# Mutating an antibody Fv against a GyrI-like protein

The starting design was an antibody Fv that sat against a mostly helical surface of its target, a GyrI-like domain-containing protein from Bacillaceae, with VH making most of the contacts. All structures and binding outcomes here were computed, not measured.

Target: MEIIKLEPFCIVGMKVVCDWRGLSVEMPKAWEEIRNRVMEIENLESNEFYDICLRVQGEEFTQLVGCRVFEINDVPPGMTGVLIPAASYAYFHHLRPENEIADSFGKLHGWVKEQGYTVDPTDFKIQKSSHPQEDGHHLYLRIQNI

Starting design: VH: QVQLQESGPGLVKPSETLSLTCTVSGGSIDGFFFAWGWIRQPPGKGLEWIGSIILGDITAYNPSLKSRVTISVDTSKNQFSLKMNSMTAADTAVYYCARENLGWFTSPIPGSAGQFDYWGQGTLVTVSS VL: QSALTQPPSVSGAPGQRVAISCTGSSASIGESSPVHWYQQLPRTAPKLLIYGAKYRNSGVPDRFSGSQSGTSASLVITGLQPEDEADYFCQSLDRSNGDDVFGTGTKVTVL

Backbone model:
């Protein structure tokens, strides 16, 4: 587990806006749609999938499931282009089965507190799935007080 | 290993408020990645979801119980609690706390969300005069 | 809120195969609302067996398997053993409101 800084990057994908119980219904649909439509996205930097919590405001969650692009140009119908600003994150490379990712995020959160930082509860949780030639998942929690 | 343990009174008088606490060990309750839920089971009957809490203050409740249920978190004690008002004999049940998986934050596998993967041992609450 | 429907009981001799059905509606069972299964041994808490219709939880023997089609799901136990005598519950998320719903429960008796 380590702290890293990410430079700004662009994502194009499916945006989901709903309350947290609605996420349980809508996120599987968004994942299925982006997997089926990835070839429509222009300027792909890679074919790795990102799941990003963009914002939590009151009971409203805004999520984005998409792919990194060099620049946002022609966004396919029903997709959204978003710039992710530079920020510092706690990072962990998860190599265990996918059903254990949540536990790894929980451990990463605990580690952040042990380091004397605070996880930002309102934006920019990032999960990157590896390219087919790379294993595992890359887990990022945006940190405060850095 | 994550472990959950219920505590609270085993006997409640009709019309009074039930107050139960679940203590979580081996994991933190103030993260994004799991919901913390209450489920009950009347004697000889099935399981009924009461409600769940995420991020310390965002709740979802069973619509049939919503008007009299409050779930809250105490992050300093790593505990979450159930308050249920206006108890009646029909509320006599074993009450479980459990961790609910939020796959929509963490997994691209369809259907890996909504399961309760760790449960407390349960506590019997009897409503009687 | 409607519970998922299960048979009240099934029975089998040691070594036999038993199947438990779980039936819901188009809102409570489907591709975006798969069924999870729990085993409840006498006087104990439920334990997660199968999640996402077909994935075995850690430590669950491969004689337990799950499947789902349409608005129905099934838990199958092959090579039935005395320790499998328990109550079994299905559960899903209702797609219309995101509520958790449990099945009516099935008692498995080993003869």
């Amino acid at each position: 587990m380590e702290i890293i800084k990410l430079e700004p990057f662009c994502i194009v994908g499916m945006k989901v806006v709903c309350d947290w119980r609605g996420l349980s219904v809508e996120m599987p649909k968004a994942w299925e749609e982006i997997r089926n439509r990835v070839m429509e996205i222009e300027n792909l930097e890679s074919n790795e999938f990102y799941d990003i919590c963009l914002r939590v405001q009151g009971e409203e969650f805004t999520q984005l499931v998409g792919c990194r692009v060099f620049e946002i140009n022609d966004v396919p119908p029903g997709m959204t282009g978003v710039l992710i600003p530079a920020a510092s994150y706690a990072y962990f490379h998860h190599l265990r089965p996918e059903n254990e990712i949540a536990d790894s995020f929980g451990k990463l959160h605990g580690w952040v507190k042990e380091q004397g930082y605070t996880v930002d509860p309102t934006d920019f949780k990032i999960q990157k799935s590896s390219h087919p030639q790379e294993d595992g998942h890359h887990l990022y929690l945006r940190i405060q007080n850095i | 290993q994550v472990q959950l343990q219920e505590s609270g009174p085993g006997l409640v008088k009709p019309s009074e408020t039930l107050s139960l606490t679940c203590t979580v060990s081996g994991g933190s309750i103030d993260g994004f990645f799991f919901a913390w839920g209450w489920i009950r089971q009347p004697p000889g009957k099935g399981l009924e979801w009461i409600g769940s809490i995420i991020l310390g203050d965002i709740t979802a409740y069973n619509p049939s119980l919503k008007s009299r249920v409050t779930i809250s978190v105490d992050t300093s004690k790593n505990q979450f609690s159930l308050k249920m008002n206006s108890m009646t004999a029909a509320d006599t049940a074993v009450y479980y706390c459990a961790r609910e998986n939020l796959g929509w934050f963490t997994s691209p596998i369809p259907g890996s969300a909504g399961q309760f993967d760790y449960w407390g041992q349960g506590t019997l609450v009897t409503v009687s005069s | 809120q409607s519970a998922l429907t299960q048979p009240p009981s099934v029975s089998g001799a040691p070594g036999q195969r038993v199947a438990i059905s779980c039936t819901g509606s188009s809102a409570s069972i489907g591709e975006s609302s798969p069924v999870h299964w729990y085993q409840q041994l006498p006087r104990t808490a439920p334990k997660l067996l199968i999640y996402g219709a077909k994935y075995r939880n850690s430590g669950v023997p491969d004689r337990f398997s799950g499947s789902q089609s349409g608005t129905s799901a099934s838990l199958v136990i092959t090579g039935l053993q005395p320790e499998d005598e328990a109550d079994y519950f299905c559960q899903s998320l209702d797609r219309s409101n995101g509520d958790d719903v449990f099945g009516t429960g099935t008692k498995v008796t080993v003869l």

Numbering runs sequentially along each chain. Binder residues are marked VH or VL, and unmarked residues are the target's.

VH CDR-H3 stretched across the site, with VH Trp104 against Leu23, Ser24 and Met27, and VH Phe105 against Phe61 and Lys125. Small and aliphatic side chains, including VH Ile54 and VH Ile58, surrounded Trp20. Salt bridges joined VH Asp30 to Lys113, VH Arg99 to Asp103, and both VH Glu100 and VL Asp100 to Arg21. Each trial was built on and compared with the best design so far, called the reference.

## Trial 1: VH aspartate 30 to leucine, phenylalanine 105 to aspartate and proline 108 to threonine

Predicted binding fell far below the reference. The Lys113 salt bridge went, as did the contacts of VH Phe105 and those of VH Pro108 with Trp31 and Glu98. None of the replacements found a lasting partner, and the pose shifted. Losing a charge pair and an aromatic anchor together probably explains the drop.

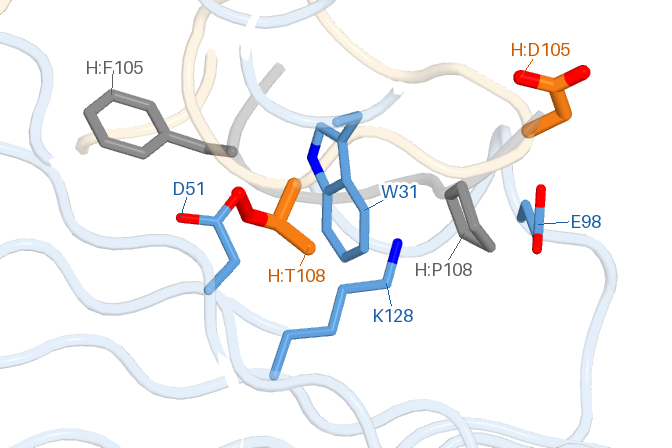
VH phenylalanine 105 to aspartate and proline 108 to threonine, with the old binder laid onto the new pose: old side chains gray, new ones orange, and target Trp31, Asp51, Glu98 and Lys128 blue. Each close-up shows one of several predicted models, with close polar atoms joined by dashes; the description keeps to bonds found in a majority of the models.

## Trial 2: VL glycine 98 to glutamate

This variant was predicted to bind about as well as the reference, and was not kept. The backbone hydrogen bond to Arg21 survived. The new side chain leaned on that arginine but also brought negative charge near Asp19, so gain and penalty may have cancelled.

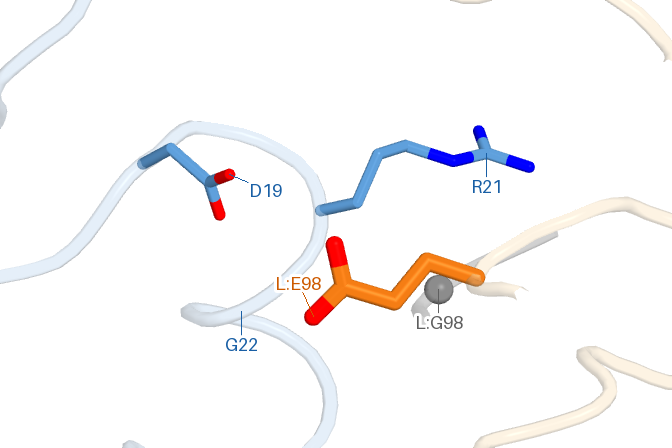
VL glycine 98 to glutamate, with target Asp19, Arg21 and Gly22.

## Trial 3: VH aspartate 30 to glycine, glycine 31 to tyrosine and serine 52 to asparagine

These mutations sharply lowered predicted affinity. Previously, VH Asp30 had paired with Lys113, VH Gly31 had grazed His109, and VH Ser52 had rested against Trp20. The variant could not be placed reliably on the target, so its contacts offer no explanation.

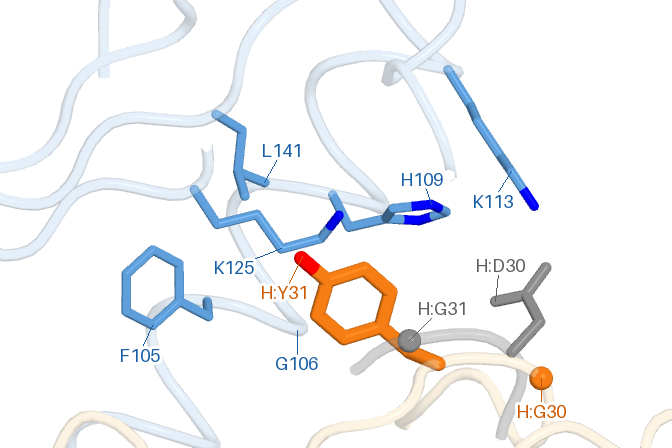
VH glycine 31 to tyrosine and aspartate 30 to glycine, with target Phe105, Gly106, His109, Lys113, Lys125 and Leu141.

## Trial 4: VH alanine 35 to proline, VH arginine 99 to isoleucine and VL tyrosine 51 to phenylalanine

Predicted binding went down. VH Pro35 still met Trp20, but isoleucine could not pair with Asp103, and VL Phe51 lay against Asn99 without the hydroxyl that had hydrogen-bonded to it. New CDR-H3 contacts, including one from VH Asn101 to the Asn99 backbone, apparently did not repay these polar losses.

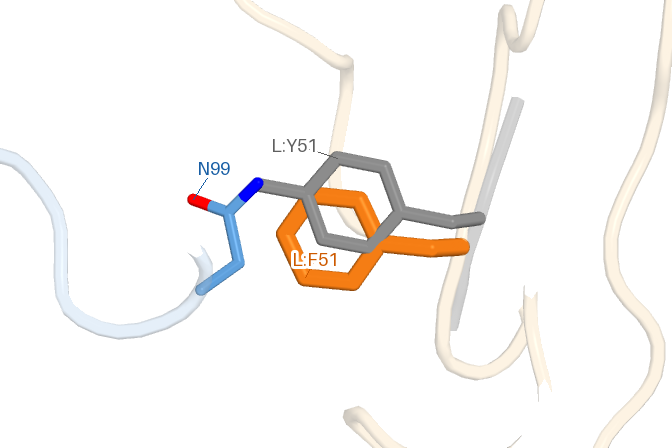
VL tyrosine 51 to phenylalanine, with target Asn99.

## Trial 5: VH alanine 35 to leucine, VH asparagine 101 to serine and VL aspartate 99 to leucine

The result was a weaker predicted binder than the reference. VH Leu35 stayed on Trp20, but VH Ile58 left that ring and VH Leu55 left Phe61, suggesting that extra bulk disturbed neighbouring packing. VH Ser101 lost a faint touch on Asn99, while VL position 99 had no stable partner before or after.

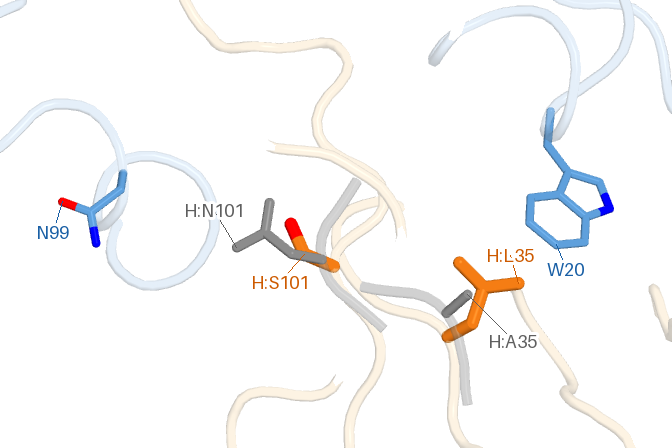
VH alanine 35 to leucine and asparagine 101 to serine, with target Trp20 and Asn99.

## Trial 6: VH alanine 60 to phenylalanine, VH threonine 106 to glycine and VL leucine 93 to isoleucine

This combination reduced predicted affinity. VH Gly106 kept the backbone hydrogen bond to Gln127 but had no side chain to cover Ile101 and Ala102, and VL Ile93 only brushed Arg21, where leucine had sat firmly. VH Phe60 reached Arg21 as well as Trp20, yet VH Ile58 again lost Trp20, perhaps through crowding.

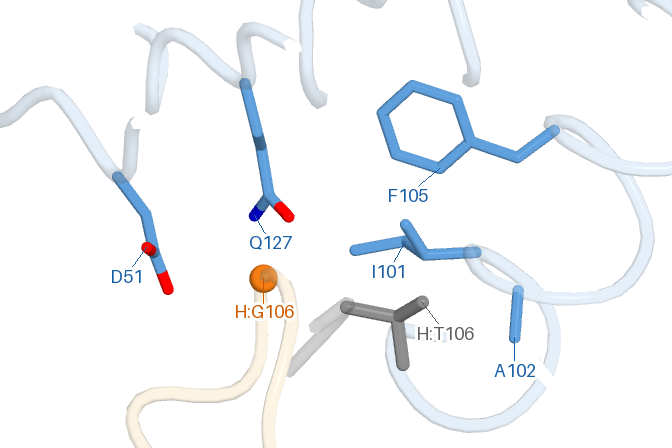
VH threonine 106 to glycine, with target Asp51, Ile101, Ala102, Phe105 and Gln127.

## Trial 7: VH aspartate 30 to arginine, isoleucine 58 to proline and glutamate 100 to aspartate

Computed binding dropped steeply. The original residues had engaged Lys113, the Trp20 and Phe61 rings, and Arg21, respectively. No trustworthy pose emerged, so charge repulsion near Lys113, a constrained CDR-H2 backbone and a shorter reach toward Arg21 remain only possible causes.

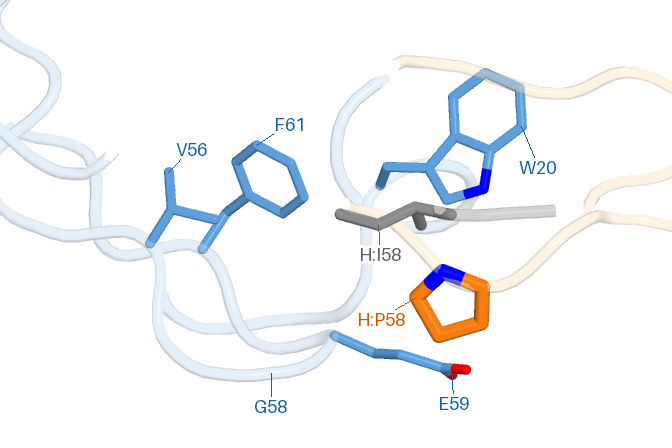
VH isoleucine 58 to proline, with the variant laid onto the earlier pose beside target Trp20, Val56, Gly58, Glu59 and Phe61.

## Trial 8: VH arginine 99 to glutamate

The variant was expected to bind less well than the reference. Reversing the charge removed the Asp103 salt bridge, and glutamate found no substitute, although VH Asn101 and VL Ser32 gained contacts. This single mutation, consistent with the isoleucine in trial 4, suggests that Asp103 wants a positive partner.

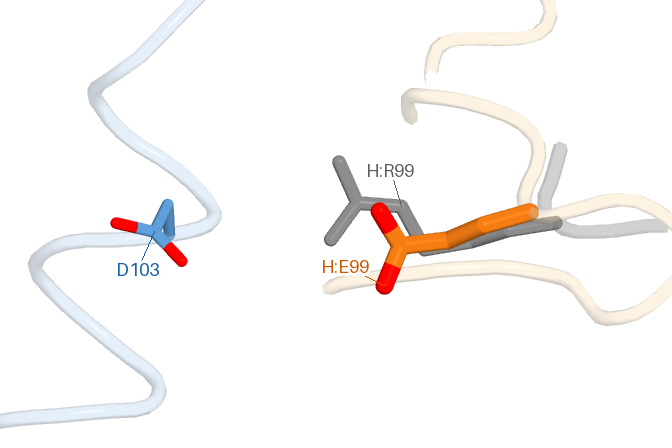
VH arginine 99 to glutamate, with target Asp103.

## Trial 9: VH serine 107 to phenylalanine, VH glutamine 115 to tyrosine and VL arginine 95 to serine

These mutations raised predicted affinity, and the variant became the reference. VH Ser107 had only skimmed Trp31, Glu98 and Gln127, whereas phenylalanine settled against Trp31, Arg35 and Ser129 as VH Pro108 gave up Trp31. VH Tyr115 came within faint reach of Asn99, and VL Ser95 kept the Val25 contact. An aromatic ring filling unused space is the likeliest explanation, though it was not tested alone.

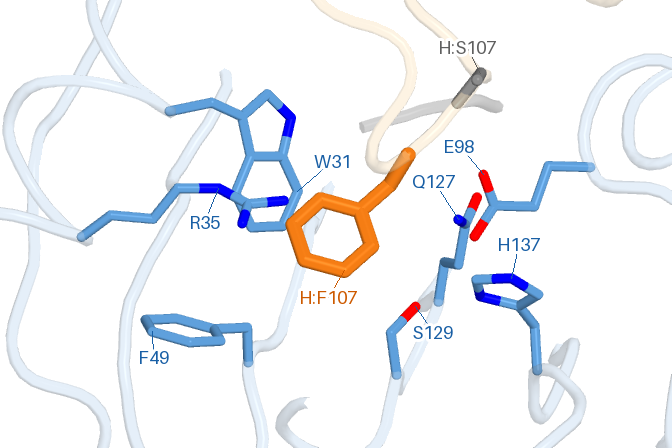
VH serine 107 to phenylalanine, with target Trp31, Arg35, Phe49, Glu98, Gln127, Ser129 and His137.

## Trial 10: VH aspartate 30 to glycine, phenylalanine 32 to tyrosine and alanine 113 to leucine

Predicted binding was far below the reference. The Lys113 salt bridge disappeared, and VH Tyr32 met Cys53, Phe61 and Lys125 where phenylalanine had met Pro121. VH Trp104 lost Phe61, and VH Leu113 loosened the contact with Ser24. Every variant that replaced VH Asp30 had fared very poorly, implicating that residue, although other mutations always accompanied it.

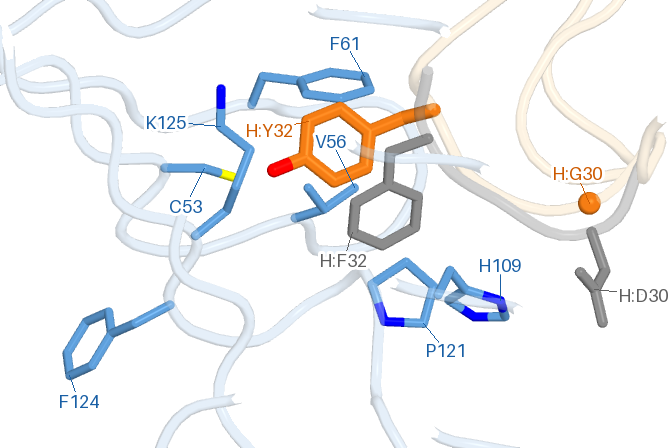
VH phenylalanine 32 to tyrosine and aspartate 30 to glycine, with target Cys53, Val56, Phe61, His109, Pro121, Phe124 and Lys125.

## Trial 11: VH isoleucine 58 to leucine

This gave a better predicted binder and a new reference. Leucine touched the same Trp20, Glu59 and Phe61, while VH Phe107 lost its contact with Arg35. The contacts do not explain the gain; branching farther from the backbone may simply fit these rings better.

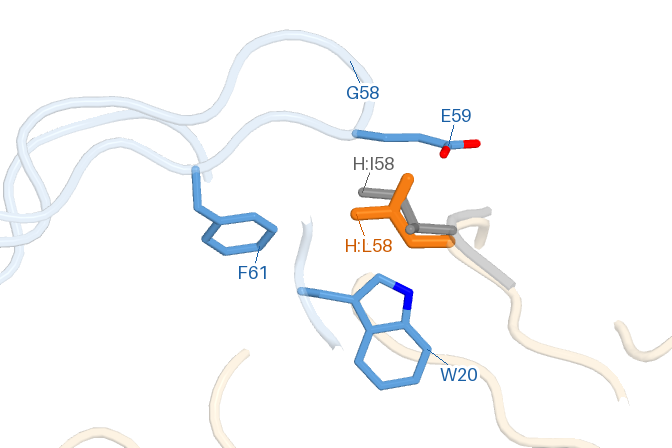
VH isoleucine 58 to leucine, with target Trp20, Gly58, Glu59 and Phe61.

## Trial 12: VH phenylalanine 32 to tyrosine, isoleucine 54 to leucine and proline 108 to serine

Predicted affinity rose, and all three mutations were carried forward. VH Tyr32 kept Pro121 but traded His109, Val119 and Lys125 for Val56, Phe61 and Phe124. VH Leu54 stayed on Trp20, though VH Ala60 left it. Where proline had grazed Glu98, VH Ser108 hydrogen-bonded to it through backbone and side chain. VH Asp30 and VH Phe107 also gained backbone hydrogen bonds, to His109 and Arg35 respectively.

The added hydrogen bonding plausibly helped, but no mutation can take sole credit. The same tyrosine had appeared in trial 10, so its context evidently mattered.

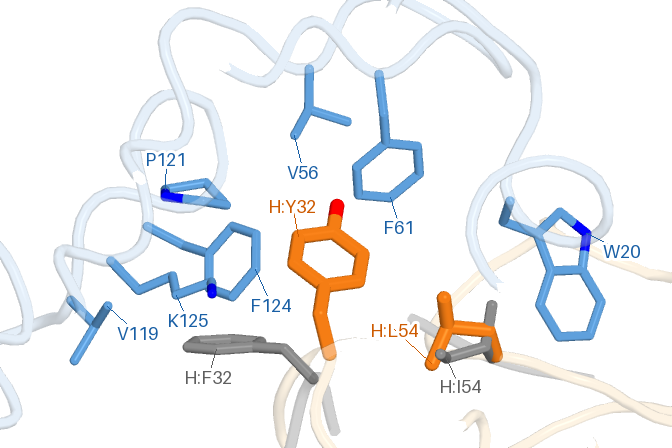
VH phenylalanine 32 to tyrosine and isoleucine 54 to leucine, with target Trp20, Val56, Phe61, Val119, Pro121, Phe124 and Lys125.

## Trial 13: VH phenylalanine 33 to tyrosine, VL serine 32 to tyrosine and VL aspartate 99 to glutamate

Predicted binding stayed level, so the reference stood. VH Tyr33 preserved its packing and hydrogen-bonded to His109. VL Tyr32 turned a glancing contact into packing against Pro28 and Lys29, with a hydrogen bond to Glu32, while VL Glu99 remained marginal. However, VH Asp30 lost His109, VH Trp104 lost packing against Ser24, and VL Glu31 approached the like-charged Glu32, possibly offsetting the gains.

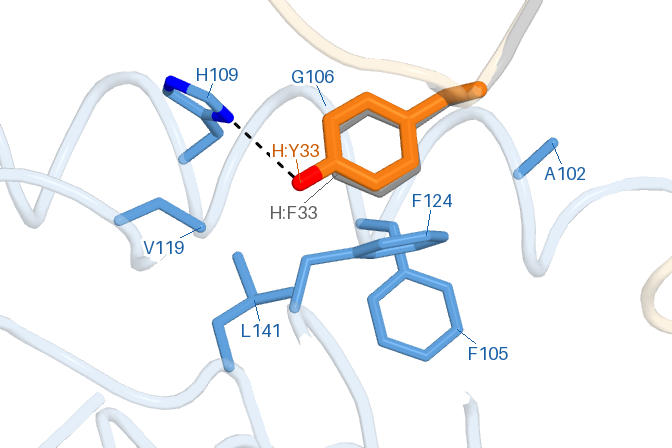
VH phenylalanine 33 to tyrosine, with target Ala102, Phe105, Gly106, His109, Val119, Phe124 and Leu141.

## Trial 14: VH tryptophan 104 to alanine, VL serine 95 to threonine and VL aspartate 100 to tryptophan

The variant was modelled as a poorer binder than the reference. The indole of VH Trp104 had spanned Trp20, Leu23, Ser24 and Phe61. In a shifted pose, alanine met target Phe105 and Lys125 instead, and VH Phe105 moved onto Trp20 and Leu23, seemingly an incomplete replacement. VL Trp100 lay against Arg21 without the salt bridge, and VL Thr95 hardly reached Val25.

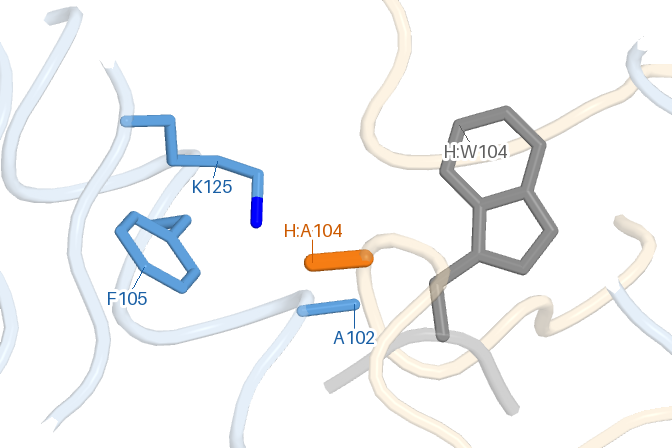
VH tryptophan 104 to alanine, with the old binder laid onto the new pose beside target Ala102, Phe105 and Lys125.

## Trial 15: VH aspartate 57 to glycine, VL serine 32 to tyrosine and VL glycine 98 to leucine

These mutations left predicted affinity about unchanged and were not kept. VH position 57 remained without a stable partner. VL Tyr32 repeated its contacts from trial 13, again with VL Glu31 near Glu32. VL Leu98 kept the backbone bond to Arg21 and added packing there and on Gly22, but VH Phe107 lost Ser130 and His137. Gains at the edge may again have been balanced elsewhere.

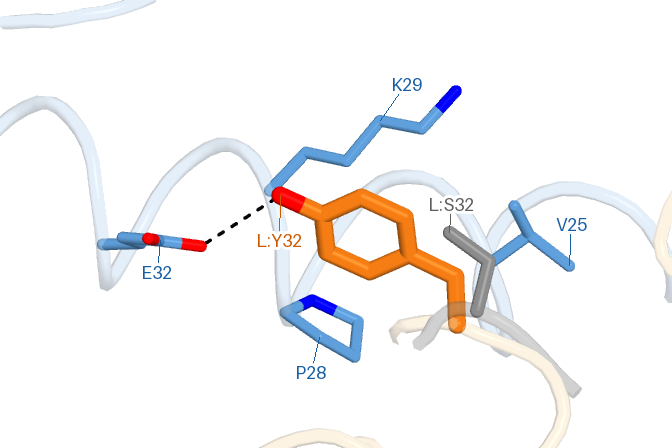
VL serine 32 to tyrosine, with target Val25, Pro28, Lys29 and Glu32.

## The final design and what the target wants

The best design came from trial 12 and included the mutations of trials 9 and 11. Its interface was confidently modelled, and its predicted binding was far better than the start's.

Final design: VH: QVQLQESGPGLVKPSETLSLTCTVSGGSIDGYFFAWGWIRQPPGKGLEWIGSILLGDLTAYNPSLKSRVTISVDTSKNQFSLKMNSMTAADTAVYYCARENLGWFTFSIPGSAGYFDYWGQGTLVTVSS VL: QSALTQPPSVSGAPGQRVAISCTGSSASIGESSPVHWYQQLPRTAPKLLIYGAKYRNSGVPDRFSGSQSGTSASLVITGLQPEDEADYFCQSLDSSNGDDVFGTGTKVTVL

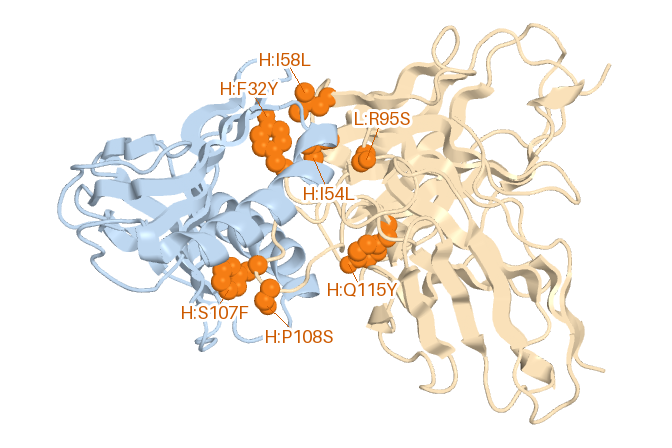
The final complex, with the target pale blue, the binder pale orange and side chains that differ from the start as orange spheres.

The predictions favor an aromatic CDR-H3: VH Trp104 against Trp20 and Leu23, VH Phe105 against Ile101 and Ala102, and VH Phe107 among Trp31, Arg35 and Phe49. Beside these, VH Ser108 supplies hydrogen bonds to Glu98. In CDR-H1, rings at VH 32 and 33 cover the surface around Phe124. Trp20 appears to suit leucines at VH 54 and 58, with small residues at VH 35 and 60.

They also favor complementary charges: aspartate at VH 30 for Lys113, arginine at VH 99 for Asp103, and acids at VH 100 and VL 100 for Arg21. The changes to avoid appear to be breaking these pairs, stripping rings from CDR-H3 and crowding Trp20, although most of that evidence came from combined mutations. Variants with larger side chains at VL 32 or 98 gained contacts but no predicted affinity.